# Editing an antibody Fv against a Desulfovibrionales histidine kinase/HSP90-like ATPase domain-containing protein

Target sequence, possibly one domain of the protein: MPEQSITLTIKNTLDNAVLLATVVQSVAMTLPFSQTDACMLRFCTFEAVKLAIRGHPPEYCNSIIVQVDILEDRLRLSVRDMGSAVDFLDACAPDWNVEDIVKALEEDCLGPEVIRSSMDSVKSERVDGENRLVMSKKFNTNLREYDE

Starting Fv, with heavy (HC) and light (LC) chains each numbered sequentially: VH: DVQLQESGPSLVKPSQTLSLTCSVTGDSISSSLWSWIRKFPGNRLEYMGYVFASDNAEYNPSLKSRISITRDTSKNQYYLDLNSVTTEDTATYYCANYSLRYWGQGTLVTVSA VL: DIVLTQSPATLSVTPGNSVSLSCRASQSIQFALHWYQQKSHESPRLLIKAASIRASGIPSRFSGSGSGTDFTLSINSVETEDFGMYFCQQFIMIPYTFGGGTKLEIK

Computed backbone of the complex, before any changes:
Amino acid sequence: MPEQSITLTIKNTLDNAVLLATVVQSVAMTLPFSQTDACMLRFCTFEAVKLAIRGHPPEYCNSIIVQVDILEDRLRLSVRDMGSAVDFLDACAPDWNVEDIVKALEEDCLGPEVIRSSMDSVKSERVDGENRLVMSKKFNTNLREYDE
Amino acid sequence: DVQLQESGPSLVKPSQTLSLTCSVTGDSISSSLWSWIRKFPGNRLEYMGYVFASDNAEYNPSLKSRISITRDTSKNQYYLDLNSVTTEDTATYYCANYSLRYWGQGTLVTVSA
Amino acid sequence: DIVLTQSPATLSVTPGNSVSLSCRASQSIQFALHWYQQKSHESPRLLIKAASIRASGIPSRFSGSGSGTDFTLSINSVETEDFGMYFCQQFIMIPYTFGGGTKLEIK
Repeated sequence: MPEQSITLTIKNTLDNAVLLATVVQSVAMTLPFSQTDACMLRFCTFEAVKLAIRGHPPEYCNSIIVQVDILEDRLRLSVRDMGSAVDFLDACAPDWNVEDIVKALEEDCLGPEVIRSSMDSVKSERVDGENRLVMSKKFNTNLREYDE
Repeated sequence: DVQLQESGPSLVKPSQTLSLTCSVTGDSISSSLWSWIRKFPGNRLEYMGYVFASDNAEYNPSLKSRISITRDTSKNQYYLDLNSVTTEDTATYYCANYSLRYWGQGTLVTVSA
Repeated sequence: DIVLTQSPATLSVTPGNSVSLSCRASQSIQFALHWYQQKSHESPRLLIKAASIRASGIPSRFSGSGSGTDFTLSINSVETEDFGMYFCQQFIMIPYTFGGGTKLEIK
């Protein structure tokens, strides 16, 4: 179904979040995205992996799987982790425990807002014990974007 | 509460290295990304770069040959080294977190013979 | 680099009146723009994040709008503590860049 698919399995660390965001930006630059859209895909990937990292116990280092699907008219990103159940899109919601609230205040909880506003589709789900955040962005063709 | 405080010399001679320290309290520096910004006379702000958890940094390309940002997790501090300074590097230097939500108070560094 | 152009450079206002500050980006940054206030001898204070979201603890008289290349910070019923410098900052592309600032001063 996707024309090409790239799967990256990484340790859940901030420097790997930077690495993954750079990879996604590079992939986006091979597609008909504007420079601004490629940069926003970098930012959204970084923020999505950051959210996945917070879903793990502090001393437990586990893997995050990022799948990059090149479809006919869009790039689809899936960030998958086996951590505790979280709603990525409600990361700043008041039902967080005290430690989550303190961390959200330090980060300003900007990630979910940017992801929701910049992606053409966003879906957060939990499937078979796995958190999944699936995002997609349509390719910017010369004059305008169309729904498929 | 996260608090940041810059420290270092207020006067540096041209061609020397400007070295500043940011002390962070209220959070571990290993759990976040940390930035340096400077404000020139005339109110122009310049983002200099940030250091991340693996001791790697990403720099403003205009500074890349002269700048080094490093950290010491045991002291909960991170550092700016700017080599080969000129009078054009005179500025107020700020440390800040990655999202630029929390800033230090700033320290004026004058580069003068 | 993305250039942010703020206008006007100086804005004189009588307390109680409302003002709008403009920031224009040299290319689309979508909504990736923050607004900061900086008073004399203080560090910048985040007011508005992502074009339109008030930061925690910021009074409701501050609001932001815009997307793409044109952004506006509005201050409804300016108070005496609001005088100072205002900067916009883009956060989509390294290096992050700031506007040249607007000085808000008493008329």

All structures and binding outcomes here were predicted by computer, not measured.

## HC L33K and LC F91G

The binder was altered by HC L33K and LC F91G, and its predicted grip loosened drastically. HC L33 had packed against target L14 and F46, and LC F91 against target F43 and L110. The mutant could not be placed reliably. Charging one hydrophobic contact and stripping the ring from another could each have been costly.

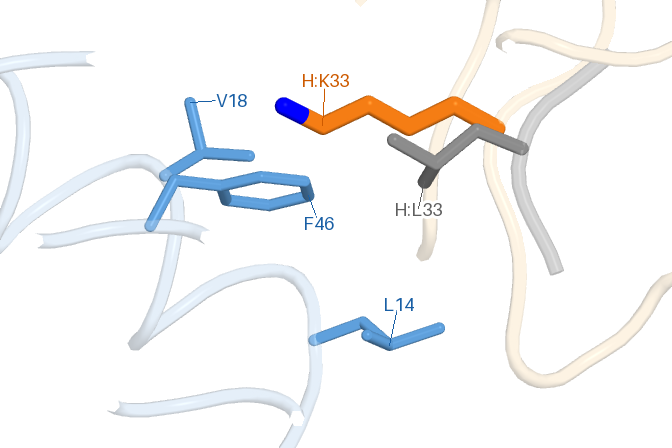
HC L33K laid onto the earlier pose, with the old side chain gray, the new one orange and target L14, V18 and F46 blue. Dashes in these pictures mark polar contacts in a single prediction; the text follows the consensus of the predictions, so the two can differ.

## HC F52H and LC K49L

When HC F52H and LC K49L were modeled, the complex was severely destabilized. HC F52 had rested on target D15 and V18, and the framework residue LC K49 on target L110. No trustworthy pose emerged, so the damage could not be assigned to either edit.

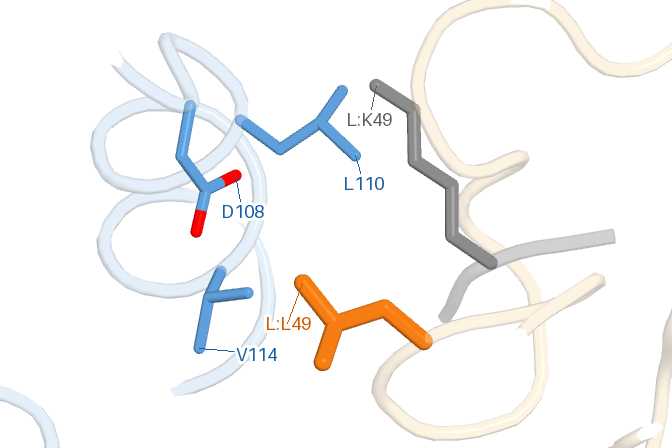
LC K49L beside target D108, L110 and V114.

## LC Q30V

The binder bearing LC Q30V underperformed the incumbent, still the starting design, in predicted binding. In CDR-L1, the glutamine had hydrogen-bonded to target D37 and packed against T36 and M40. Valine, shorter and nonpolar, kept only M40, which probably explained the decline.

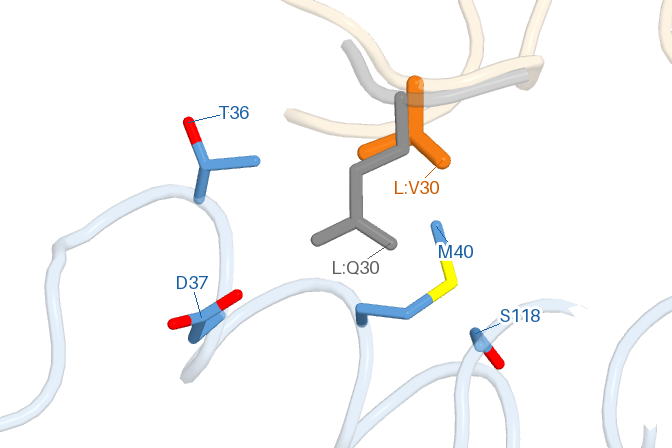
LC Q30V with target T36, D37, M40 and S118.

## LC I92L

The LC I92L mutant was predicted to bind about as well as the incumbent and was not kept. Either side chain at this CDR-L3 position lay against target T36, C39 and M40, suggesting that the patch cared little about branching.

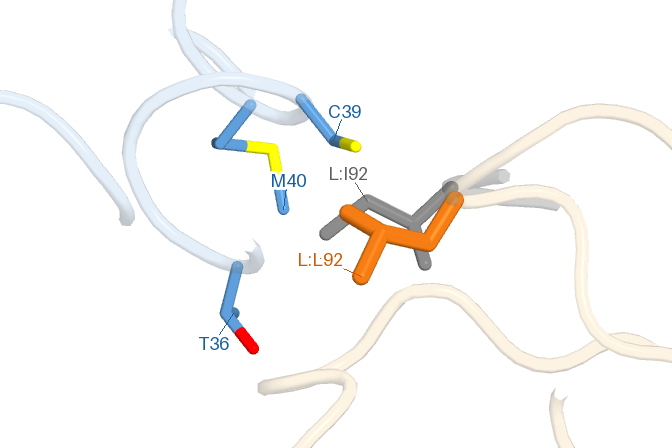
LC I92L with target T36, C39 and M40.

## HC S30T and LC I94L

With HC S30T and LC I94L in place, the binder was predicted to outbind the incumbent, and both edits were carried forward. Neither original residue had a steady target contact. Afterward HC T30 only grazed target L14, and LC L94 remained unengaged. Elsewhere, HC Y50 gained a hydrogen bond to target R42, and HC F52 reached target L19. The benefit may have come indirectly, through a better-seated CDR-H2, and neither edit could be credited alone.

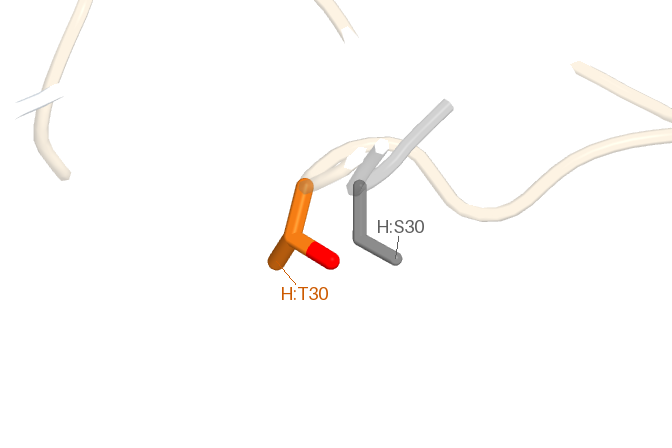
HC S30T, with no target residue near enough to draw.

## LC Q30V on the new incumbent

Under LC Q30V, computed affinity went down again. Valine once more kept target M40 while giving up T36 and the hydrogen bond to D37. The same loss in two backgrounds strengthened the case for a donor long enough to reach that carboxylate.

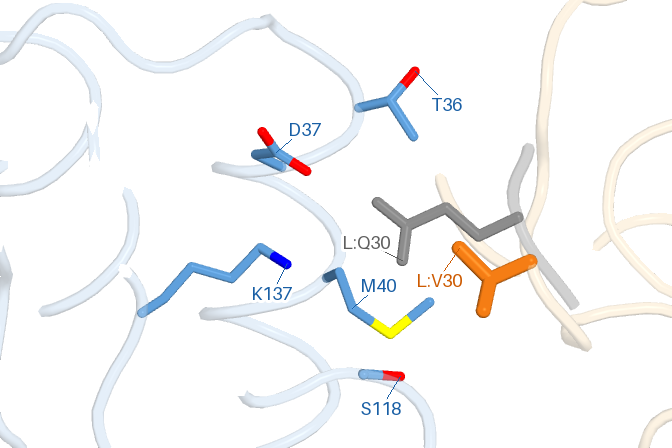
LC Q30V among target T36, D37, M40, S118 and K137.

## HC G26E and HC R101P

HC G26E and HC R101P left the predicted grip much as it was, and neither was retained. HC position 26 had no steady target contact before or after. In CDR-H3, proline gave up the arginine's marginal touch on target E107. HC A53 picked up target D15 while LC K49 lost target L110, apparently to little net effect.

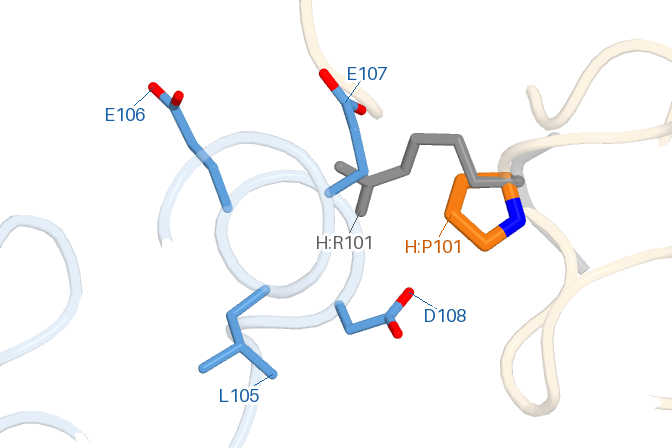
HC R101P near target L105, E106, E107 and D108.

## LC I53R and LC S56N

When LC I53R and LC S56N were modeled, the stability of the complex was essentially unaffected, and the incumbent stayed. In CDR-L2, LC I53 had leaned on target E113. Arginine formed a salt bridge with it, packed against target C109 and hydrogen-bonded to that residue's backbone. LC position 56 skimmed target E106 either way. The cost of desolvating the charges, or LC K49's loss of target L110, may have offset the new bonds.

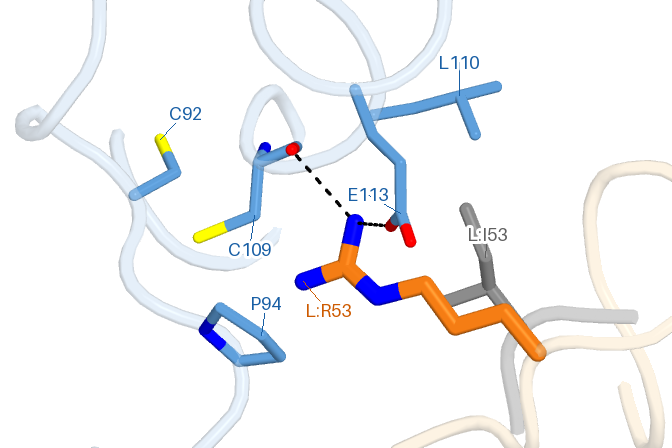
LC I53R with target C109, L110 and E113.

## HC L33R and LC I92L

The binder bearing HC L33R and LC I92L fell far below the incumbent in predicted binding. HC R33 kept target V18 and F46 but lost L14. HC Y50, HC Y98 and LC K49 also lost target R42, F46 and L110, respectively. LC L92 kept target C39 and M40, adding T36 and a hydrogen bond from its own backbone to R42. Since LC I92L alone had been neutral in the starting design, the likelier culprit was a charge entering the hydrophobic patch under CDR-H1.

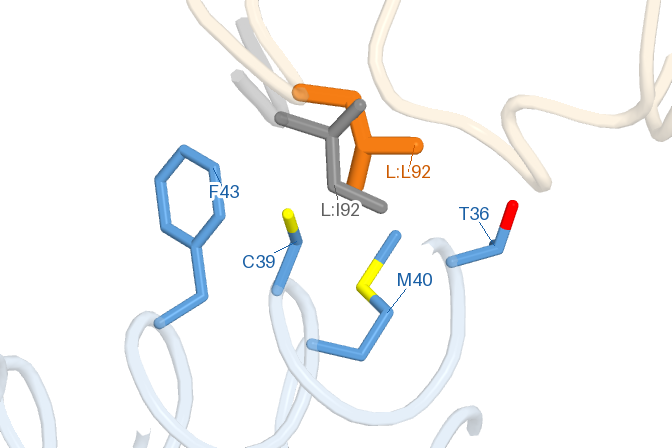
LC I92L beside target T36, C39, M40 and F43.

## HC E58D and HC Y102D

The mutant with HC E58D and HC Y102D was predicted to bind worse. The shorter HC D58 preserved the salt bridge to target R42, whereas HC D102 lost the tyrosine's packing on target E107. LC K49 traded target L110 for a salt bridge to D108. An aspartate plausibly suited this acidic stretch poorly, although the edits were not separated.

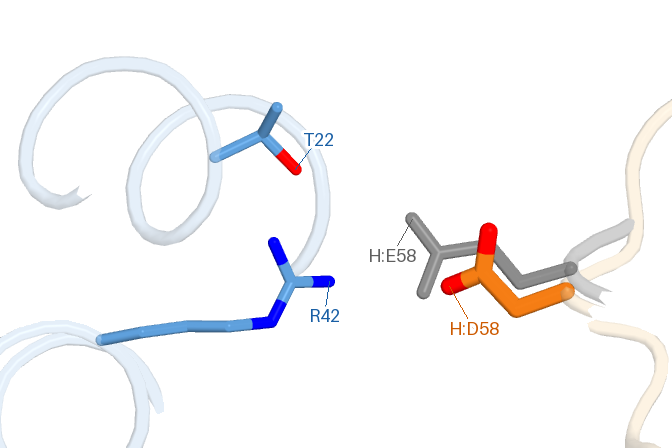
HC E58D with target T22 and R42.

## LC A32F

With LC A32F in place, the binder was predicted to outbind the incumbent, and the edit was carried forward. The CDR-L1 alanine had scarcely reached target M40, but phenylalanine packed against M40, F43 and V114. LC I92 lost target M40, while HC R101 gained packing on target E107. The ring seemed to fill a hydrophobic space between helices that a methyl group had left open.

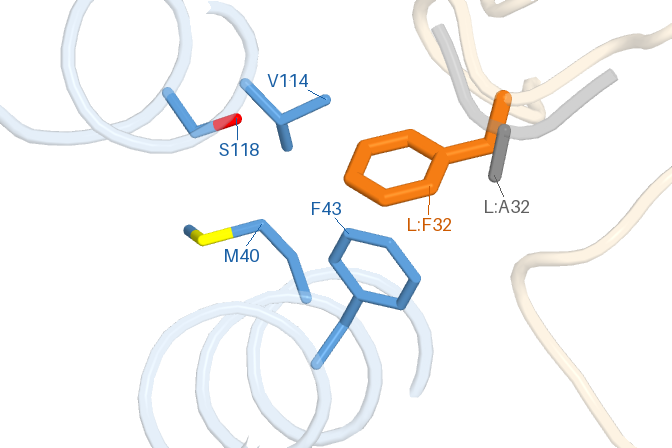
LC A32F with target M40, F43, V114 and S118.

## LC F91K

Under LC F91K, predicted affinity dropped steeply. The CDR-L3 ring had covered target F43 and L110, whereas lysine found no lasting contact. HC R101 also lost its salt bridge to target E107. This single edit suggested that a flexible, charged side chain could not replace the ring's nonpolar packing.

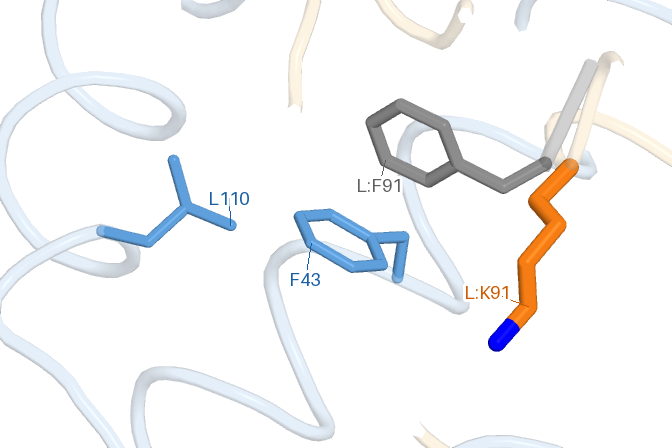
LC F91K beside target F43 and L110.

## HC S31I

The binder was altered by HC S31I, and its modeled grip stayed about the same. Serine and isoleucine alike only brushed target L14, so the added hydrophobic bulk apparently had little to work against. The edit was not kept.

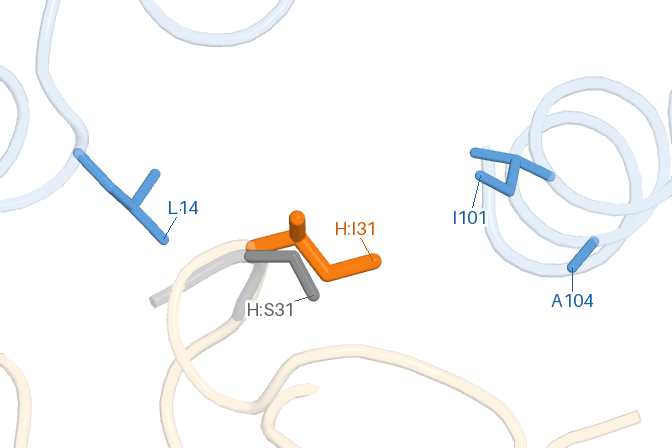
HC S31I near target L14, I101 and A104.

## LC F31H and LC I92Q

When LC F31H and LC I92Q were modeled, the complex was greatly destabilized. LC F31 had lain against target V114 and S117, and LC I92 against target T36. Both replacements were more polar, which may have undermined that packing, but the pose was too uncertain to show how.

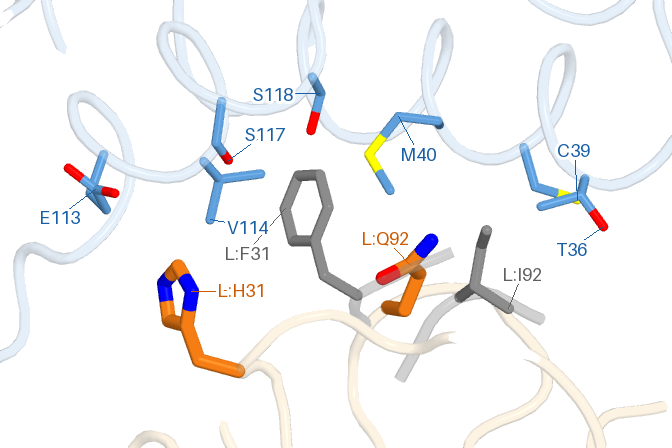
LC I92Q and LC F31H with target T36, C39, M40, V114 and S117.

## HC S31Y and LC F32W

The binder bearing HC S31Y and LC F32W badly underperformed the incumbent in the prediction. HC S31 had only grazed target L14, while LC F32 sat against target M40, F43 and V114. Tryptophan may have been too large for that space, but without a dependable pose or separate mutants, the tyrosine could not be cleared.

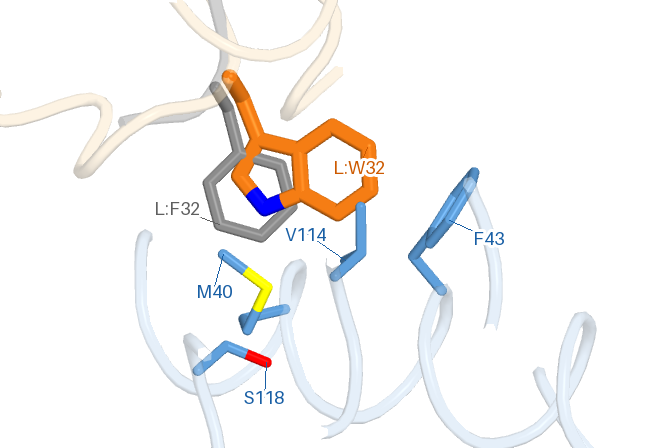
LC F32W among target M40, F43, V114 and S118.

## LC I53P

The LC I53P mutant was predicted to bind about as well as the incumbent, which stayed in place. Packing on target E113 dwindled to a slight touch. Together with the earlier arginine, this suggested that little depended on this side chain.

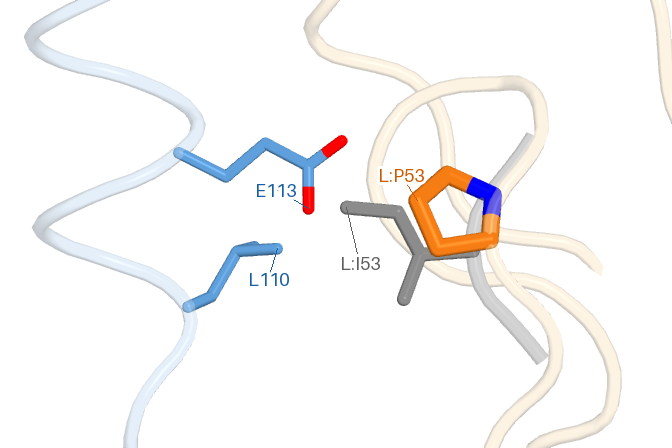
LC I53P beside target L110 and E113.

## LC F32E

With LC F32E in place, the binder was predicted to fall far short of the incumbent. Its position on the target could no longer be assigned with confidence. Glutamate presumably both removed the ring's packing and presented a charge to the nonpolar target residues M40, F43 and V114.

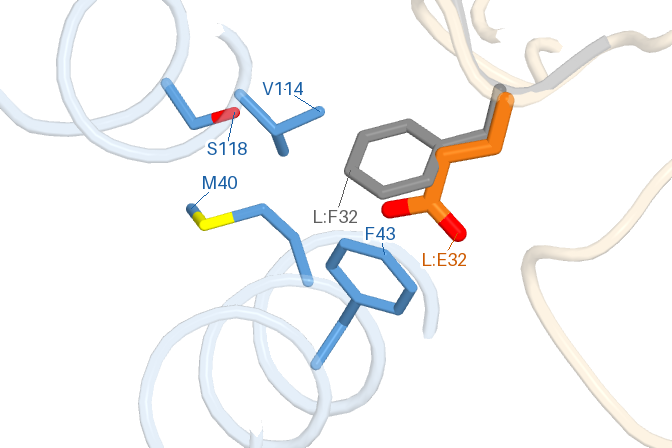
LC F32E laid onto the earlier pose, with target M40, F43, V114 and S118.

## HC S30T, LC A32F and LC I94L together

The best design carried these three edits. It was predicted to bind far better than the start, with a confidently modeled interface.

Final sequence: VH: DVQLQESGPSLVKPSQTLSLTCSVTGDSITSSLWSWIRKFPGNRLEYMGYVFASDNAEYNPSLKSRISITRDTSKNQYYLDLNSVTTEDTATYYCANYSLRYWGQGTLVTVSA VL: DIVLTQSPATLSVTPGNSVSLSCRASQSIQFFLHWYQQKSHESPRLLIKAASIRASGIPSRFSGSGSGTDFTLSINSVETEDFGMYFCQQFIMLPYTFGGGTKLEIK

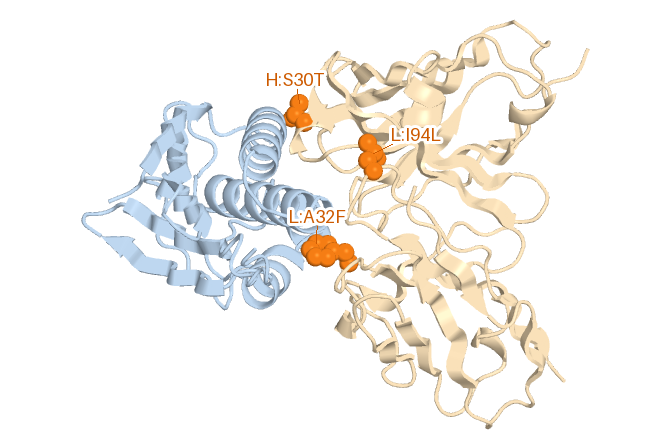
The whole final complex, with the target pale blue, the binder pale orange and the changed side chains as orange spheres.

## What this target wants from a binder

The predictions favored nonpolar side chains fitted to the target's helices. On one side, LC F31, F32 and F91 together covered target M40, F43, L110 and V114, with isoleucine or leucine at LC 92 alongside. On the other, HC L33 and F52 covered target L14, V18, L19 and F46.

Around that core they favored specific polar partners, most clearly glutamine at LC 30 for target D37. The best model also paired HC Y50 and E58 with target R42, and HC R101 and Y102 with target E107, although the arginine had seemed dispensable earlier. HC 31 and LC 53 accepted some changes without predicted gain.

The predictions argued against charge at LC 32 and LC 91, and against valine at LC 30. Less certainly, because these edits came paired, they also disfavored charge at HC 33, tryptophan at LC 32, aspartate at HC 102, and histidine in place of HC F52 or LC F31.